# Side-chain recognition between a minibinder and a WYL domain-containing protein

The starting design is a 64-residue minibinder that lays helix 1 across a largely hydrophobic surface of its target, a WYL domain-containing protein from Paenibacillus. From helix 3, the binder's F58 rests against target L32, S33, L34 and W39, while its R55 pairs with target E37. All structures and outcomes here are computed, and none has been measured.

Target: MNKRKISFMYLKKMPGTDGNRYNMREVSPYGLSLVQENWVLIARCDMRQDIRHFRLSRMTELSVLEDQFLLPSGFDLNSHRPPDDRNEQILIRAKPEIADKIMEAIHFYMDAFEEQEEGVIFHFRVRYPEEILHYLLGWGGDIEVLEPESLRFRMQEVAKKHLKTLLTYTCQ

Starting design: SSPKLVIILLLAYILEPYLSPRDKAEVERLIDIVKNSDDDREVERAEREIDRILRRAFRRSRRQ

Modelled complex:
Amino acid sequence: MNKRKISFMYLKKMPGTDGNRYNMREVSPYGLSLVQENWVLIARCDMRQDIRHFRLSRMTELSVLEDQFLLPSGFDLNSHRPPDDRNEQILIRAKPEIADKIMEAIHFYMDAFEEQEEGVIFHFRVRYPEEILHYLLGWGGDIEVLEPESLRFRMQEVAKKHLKTLLTYTCQ
Amino acid sequence: SSPKLVIILLLAYILEPYLSPRDKAEVERLIDIVKNSDDDREVERAEREIDRILRRAFRRSRRQ
Repeated sequence: MNKRKISFMYLKKMPGTDGNRYNMREVSPYGLSLVQENWVLIARCDMRQDIRHFRLSRMTELSVLEDQFLLPSGFDLNSHRPPDDRNEQILIRAKPEIADKIMEAIHFYMDAFEEQEEGVIFHFRVRYPEEILHYLLGWGGDIEVLEPESLRFRMQEVAKKHLKTLLTYTCQ
Repeated sequence: SSPKLVIILLLAYILEPYLSPRDKAEVERLIDIVKNSDDDREVERAEREIDRILRRAFRRSRRQ
């Protein structure tokens, strides 16, 4: 069975607002997830060369492309759906300029988000914080961990260690 | 209506293999109503029926 690729604009802001930044995506759609009444596309993203999750409610200007793709042999859609045992919550505040990257990178863990004037508050559900720790560290100062307090402390300790290493090079 | 239409079209595209021929034809007819009708109540009824059909197809897709 030959399936066609699709493209869409994936929005950080609501349509029609000034200063909108659209992010065109070209993807190979693998399947769908429906979590808490939210439709999510599971697709291979050409830009990232990886499987990503996209909320349908944030898509506009959908097109079906002439380019075709084949589903990978043995693809298991269920391995890309959130498990029921995610009982830990992580709350972060993110600067506006990184919010769309967060949505695309770790939507699998996302429970909710709230846009604010100065940024976006993200609510994640995880089994344990280590599942997303490397993402949080990579975003560094562009995010602030609000809860849990233990994770906020852990982020501080990692930052102190990194700074100490940098100062060691300066002292050489 | 425009955001709902994008969602409906993408769902119908992806779920097409799990629609019976009858359901596929009905979804296409209902989409035409959503696109072209000036009657808001008719559009809302069509959108609800599309949602019902597509959720049924989604449940079939999960069993396979």

Each step makes one replacement in the best design so far and is judged against that design.

## Step 1: L10P

Binder L10, in helix 1, nestles among target I6, L56, M59 and L62. With proline there, predicted affinity falls sharply, and the leucine stays. P10 reaches only L62, the binder shifts, and its Y13 loses a hydrogen bond to the backbone of target R4. Proline lacks a backbone NH and probably distorts the helix.

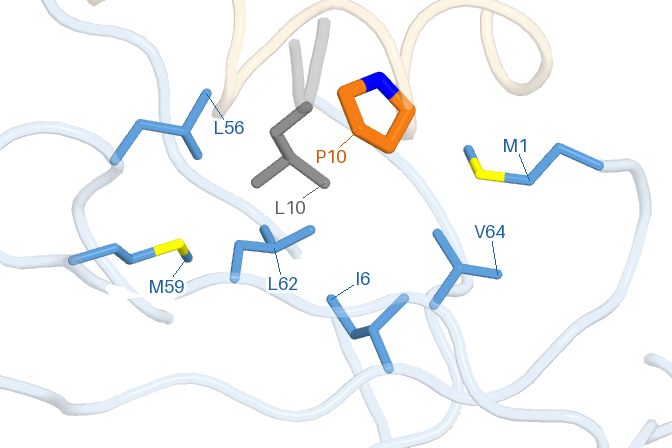
L10P near target L56, M59 and L62, with the old side chain gray, the new one orange and target residues blue. Here and below, any dashes link polar atoms that lie close in one sampled model; the discussion ignores those that don't recur across predictions.

## Step 2: R62D

Binder R62, in helix 3, only grazes target R81. Aspartate ranks about the same and is not adopted. It forms a salt bridge with R81, but such pairs often gain little when water competes for both charges.

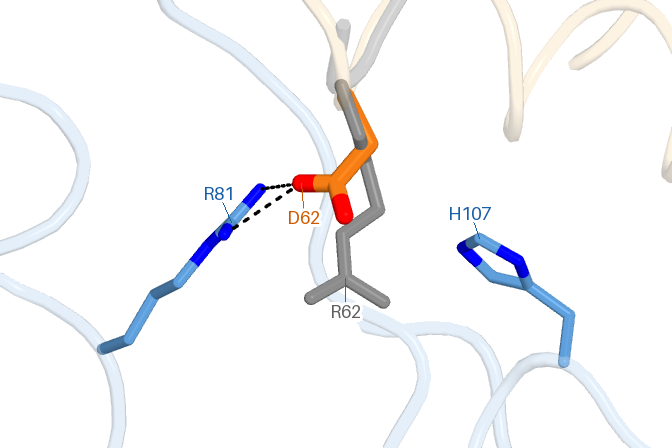
R62D near target R81 and H107, with the old binder overlaid on the new pose.

## Step 3: L11F

In helix 1, binder L11 fits against target L32, W39 and L56. Phenylalanine ranks far worse and is discarded. The binder can no longer be placed reliably, which suggests that the rigid ring is too bulky for this site.

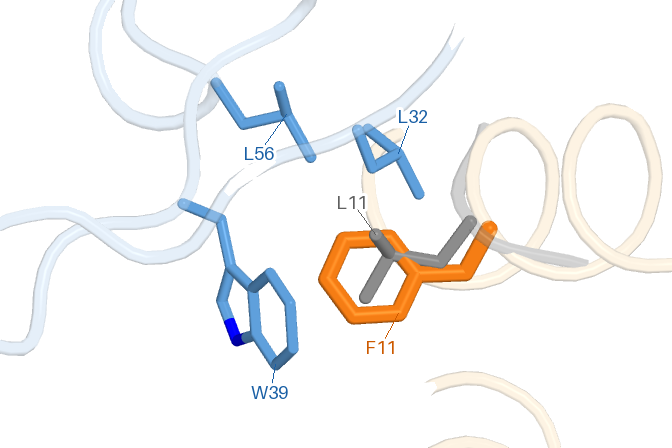
L11F with target L32, W39 and L56.

## Step 4: F58V

The ring of binder F58 covers target L32, S33, L34 and W39. The valine variant is expected to be a much weaker binder, so F58 remains. No dependable binding arrangement emerges, plausibly because a short side chain cannot span this patch.

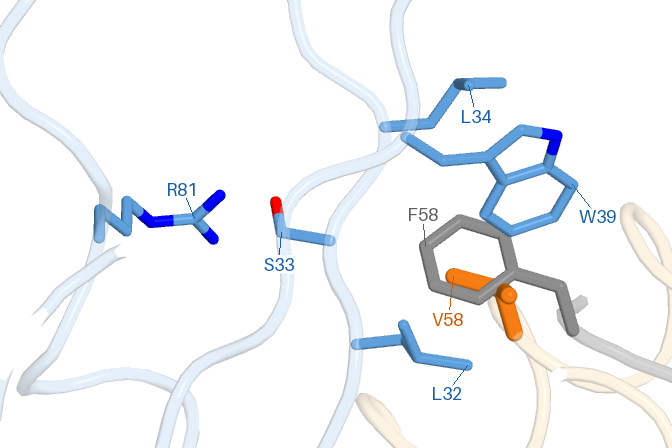
F58V with target L32, S33, L34 and W39.

## Step 5: I7Q

Binder I7, in helix 1, lies against target loop residues L56 and S57. Glutamine is expected to enhance affinity, and this becomes the best design so far. Q7 keeps the same partners, but the binder repositions: its V6 reaches target T60, its D51 hydrogen-bonds to target H107, and its R52 meets target M103. The gain may come from this new seating.

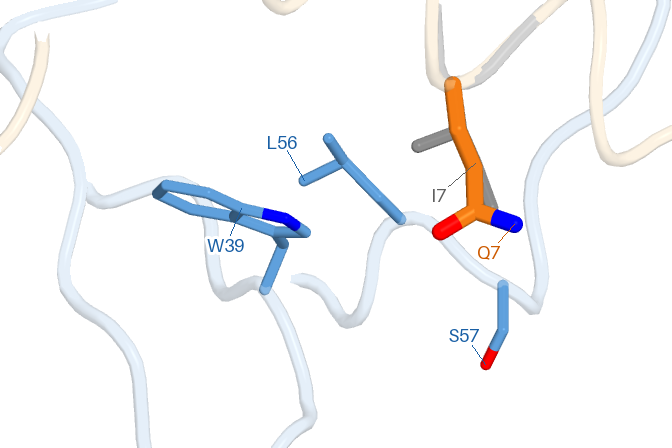
I7Q near target L56 and S57, with the old binder overlaid on the new pose.

## Step 6: D51Y

Binder D51, in helix 3, now hydrogen-bonds to target H107. Tyrosine is inferior by the score and is dropped. It gives up that bond and merely brushes target W39, apparently burying too little surface to compensate.

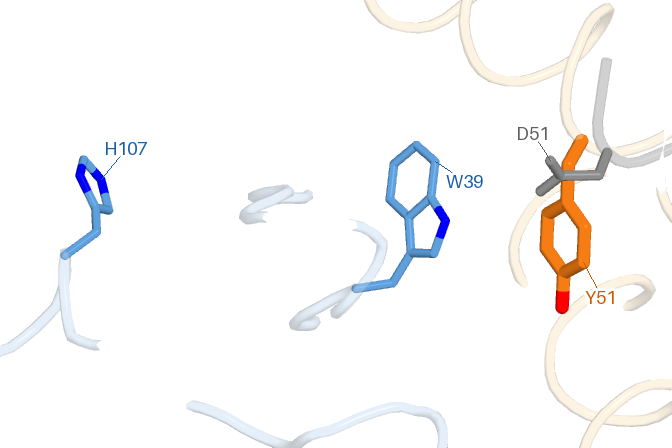
D51Y with target W39 and H107.

## Step 7: P3N

Binder P3, at the start of helix 1, makes only faint contact with target M59. With asparagine, predicted affinity rises, and the replacement is carried forward alongside Q7. N3 hydrogen-bonds to the backbone of target L56, S57 and M59 and rests against S57. Its amide, both donor and acceptor, suits a loop with available backbone groups. This seems to outweigh the loss of the contacts from binder D51 and R52.

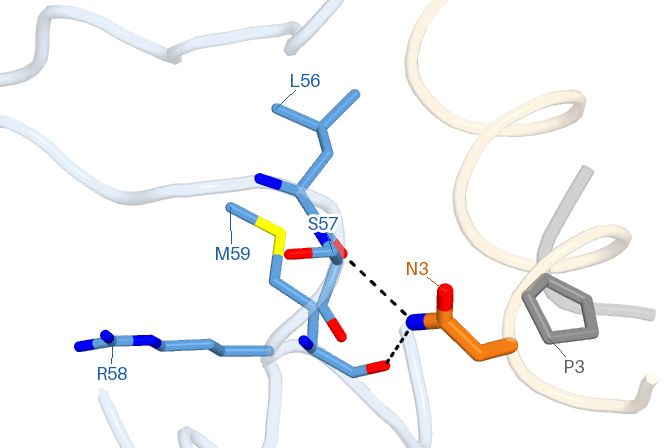
P3N beside the target loop from L56 to M59.

## Step 8: R62W

Binder R62 now sits near the like charge of target R86. Tryptophan leaves the ranking essentially unchanged, so arginine is retained. The indole leans on target H107, yet neither this contact nor removing the charge brings an evident benefit.

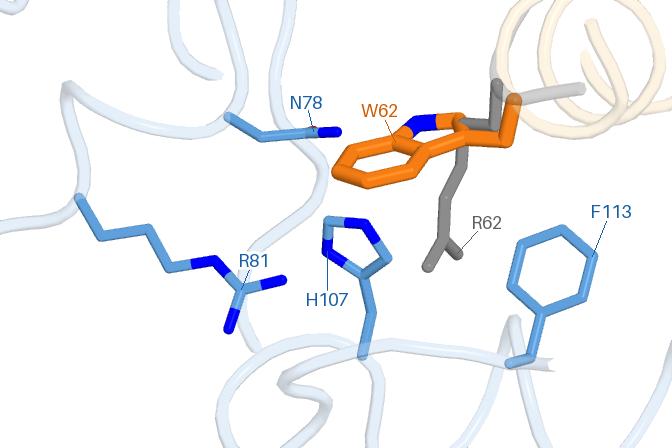
R62W near target R81 and H107, with the old binder overlaid on the new pose.

## Step 9: F58N

Binder F58 still spans target L32, S33, L34 and W39. Asparagine is expected to reduce affinity greatly and is rejected. N58 touches only W39, and binder N3 and V6 lose part of their hold on the target loop. New hydrogen bonds from binder R62 to target N78 and the L32 backbone do not compensate. As with valine, the missing broad nonpolar face is the likely cause.

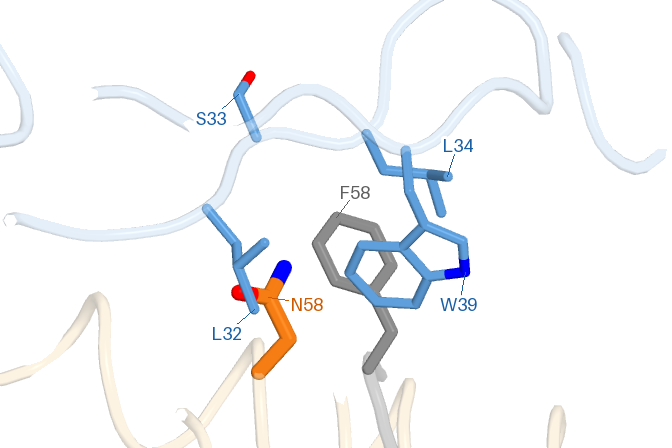
F58N with target L32, S33, L34 and W39.

## Step 10: L10V

Binder L10 contacts target I6, L56, M59 and L62. Valine ranks about level, and leucine is kept. V10 holds only L56 and L62, while binder Q7 regains target S57. Since a smaller side chain is tolerated, proline's penalty probably arose mainly from its backbone effect.

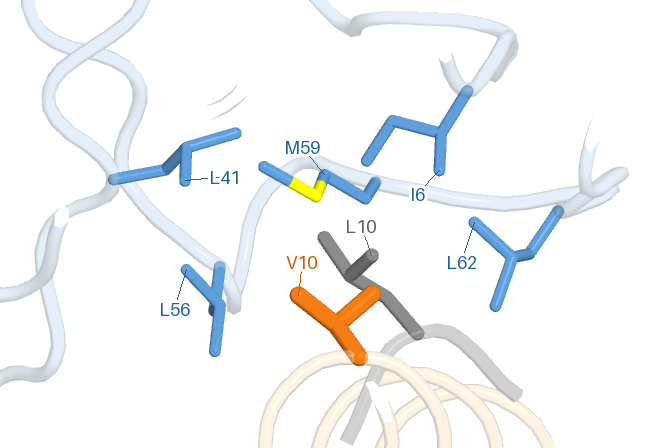
L10V among target I6, L56, M59 and L62.

## Step 11: V6L

Binder V6, in helix 1, sits on target M59 and T60. The leucine variant ranks worse and is set aside. It adds contact with target L62, but binder N3 loses its bond to the target L56 backbone and binder Y13 leaves target I6. The longer side chain may nudge the helix out of place.

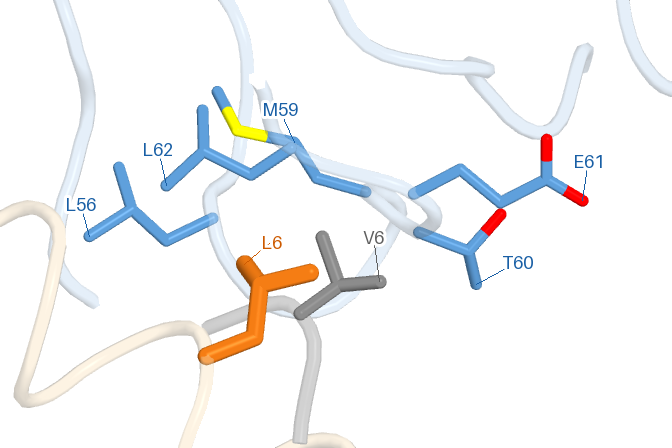
V6L with target M59, T60 and L62.

## Step 12: I14V

Binder I14, late in helix 1, touches target L32. Predicted affinity holds steady with valine, which is not taken up. V14 still reaches L32, so isoleucine's extra carbon appears dispensable.

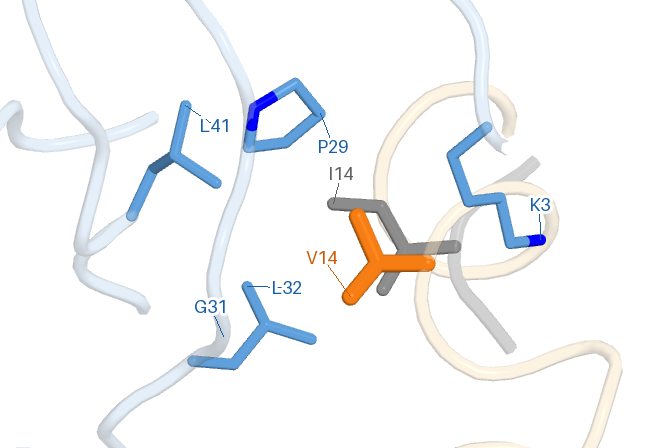
I14V near target P29 and L32.

## Step 13: Q7N

Binder Q7 rests on target L56. Shortening it to asparagine gives what is expected to be a weaker binder, so glutamine stays. N7 still meets L56, but binder N3 loses its L56 backbone bond and its packing against target S57, and binder Y13 parts from target I6. An amide alone seems insufficient, and glutamine's reach may help seat the helix.

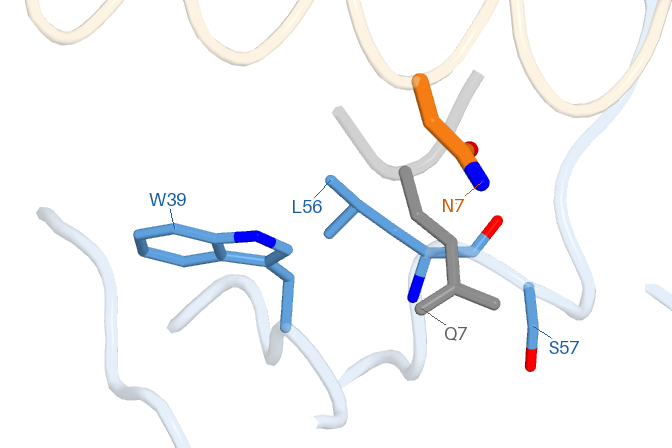
Q7N with target W39, L56 and S57.

## Step 14: L11I

Binder L11 remains against target L32, W39 and L56. Isoleucine makes no clear difference to the score, and leucine is retained. I11 keeps the same partners, consistent with a site that accepts this volume in either shape but not phenylalanine's ring.

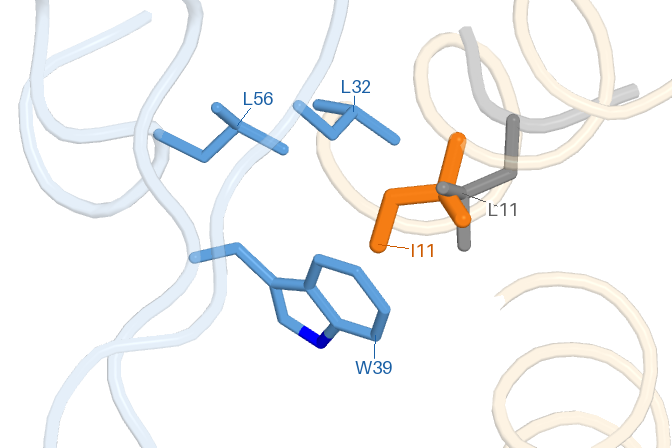
L11I with target L32, W39 and L56.

## Step 15: R55N

Binder R55, in helix 3, forms a salt bridge with target E37 and both hydrogen-bonds to and lies along target H107. Asparagine ranks about the same and is not carried forward. N55 gives up these interactions and only skims target L34 and W39. The contacts do not explain why this costs so little.

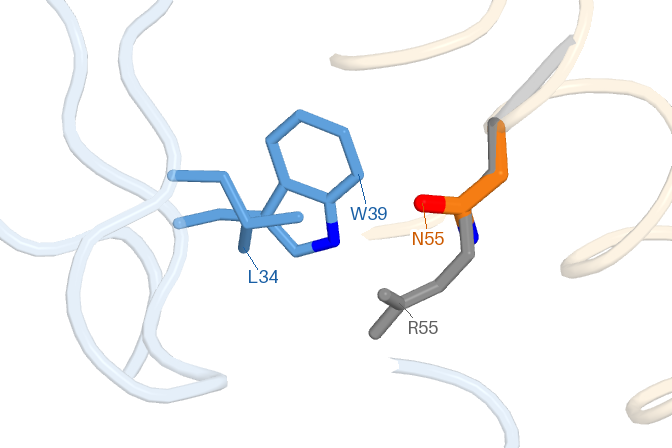
R55N near target L34 and W39, with the old binder overlaid on the new pose.

## Step 16: R62E

Binder R62 is still close to target R86. Reversing its charge with glutamate leaves predicted affinity much as it was, and arginine stays. E62 makes only glancing contact with target R81. Like aspartate and tryptophan, it suggests that this position is peripheral.

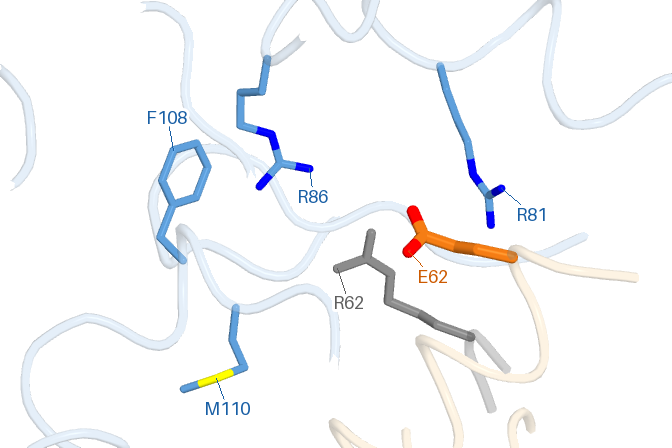
R62E near target R81 and R86.

## The resulting design

The best design overall carries P3N+I7Q. It ranks far better than the start, and its interface is predicted with confidence.

Final design: SSNKLVQILLLAYILEPYLSPRDKAEVERLIDIVKNSDDDREVERAEREIDRILRRAFRRSRRQ

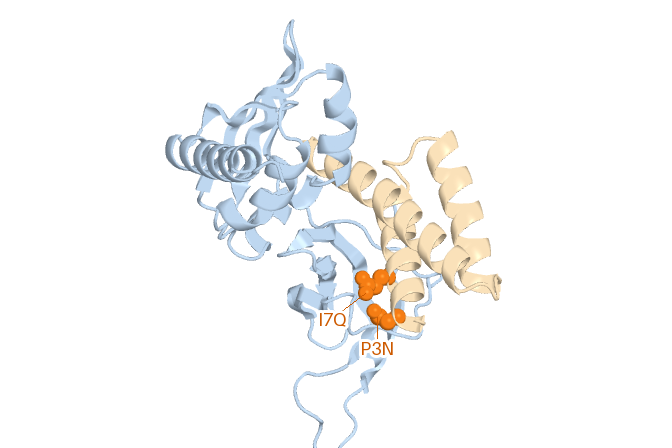
The final complex, with the target pale blue, the binder pale orange and the changed side chains as orange spheres.

## What this target wants from a binder

The predictions favor a hydrophobic core with a polar attachment beside it. The core needs a broad nonpolar side chain such as phenylalanine at binder position 58, over target L32, L34 and W39, and leucine or isoleucine at 11. Binder position 10 accepts leucine or valine, and 14 accepts isoleucine or valine.

Along the target loop from L56 to T60, the favored binder residues are asparagine at 3 for backbone hydrogen bonds, compact valine at 6 and glutamine at 7.

The predictions argue against proline at binder position 10, phenylalanine at 11, small side chains at 58, leucine at 6 and asparagine at 7. Tyrosine at 51 also ranks worse in the one setting tried. The replacements at binder positions 55 and 62 change little, so a salt bridge in a model does not by itself promise higher predicted affinity.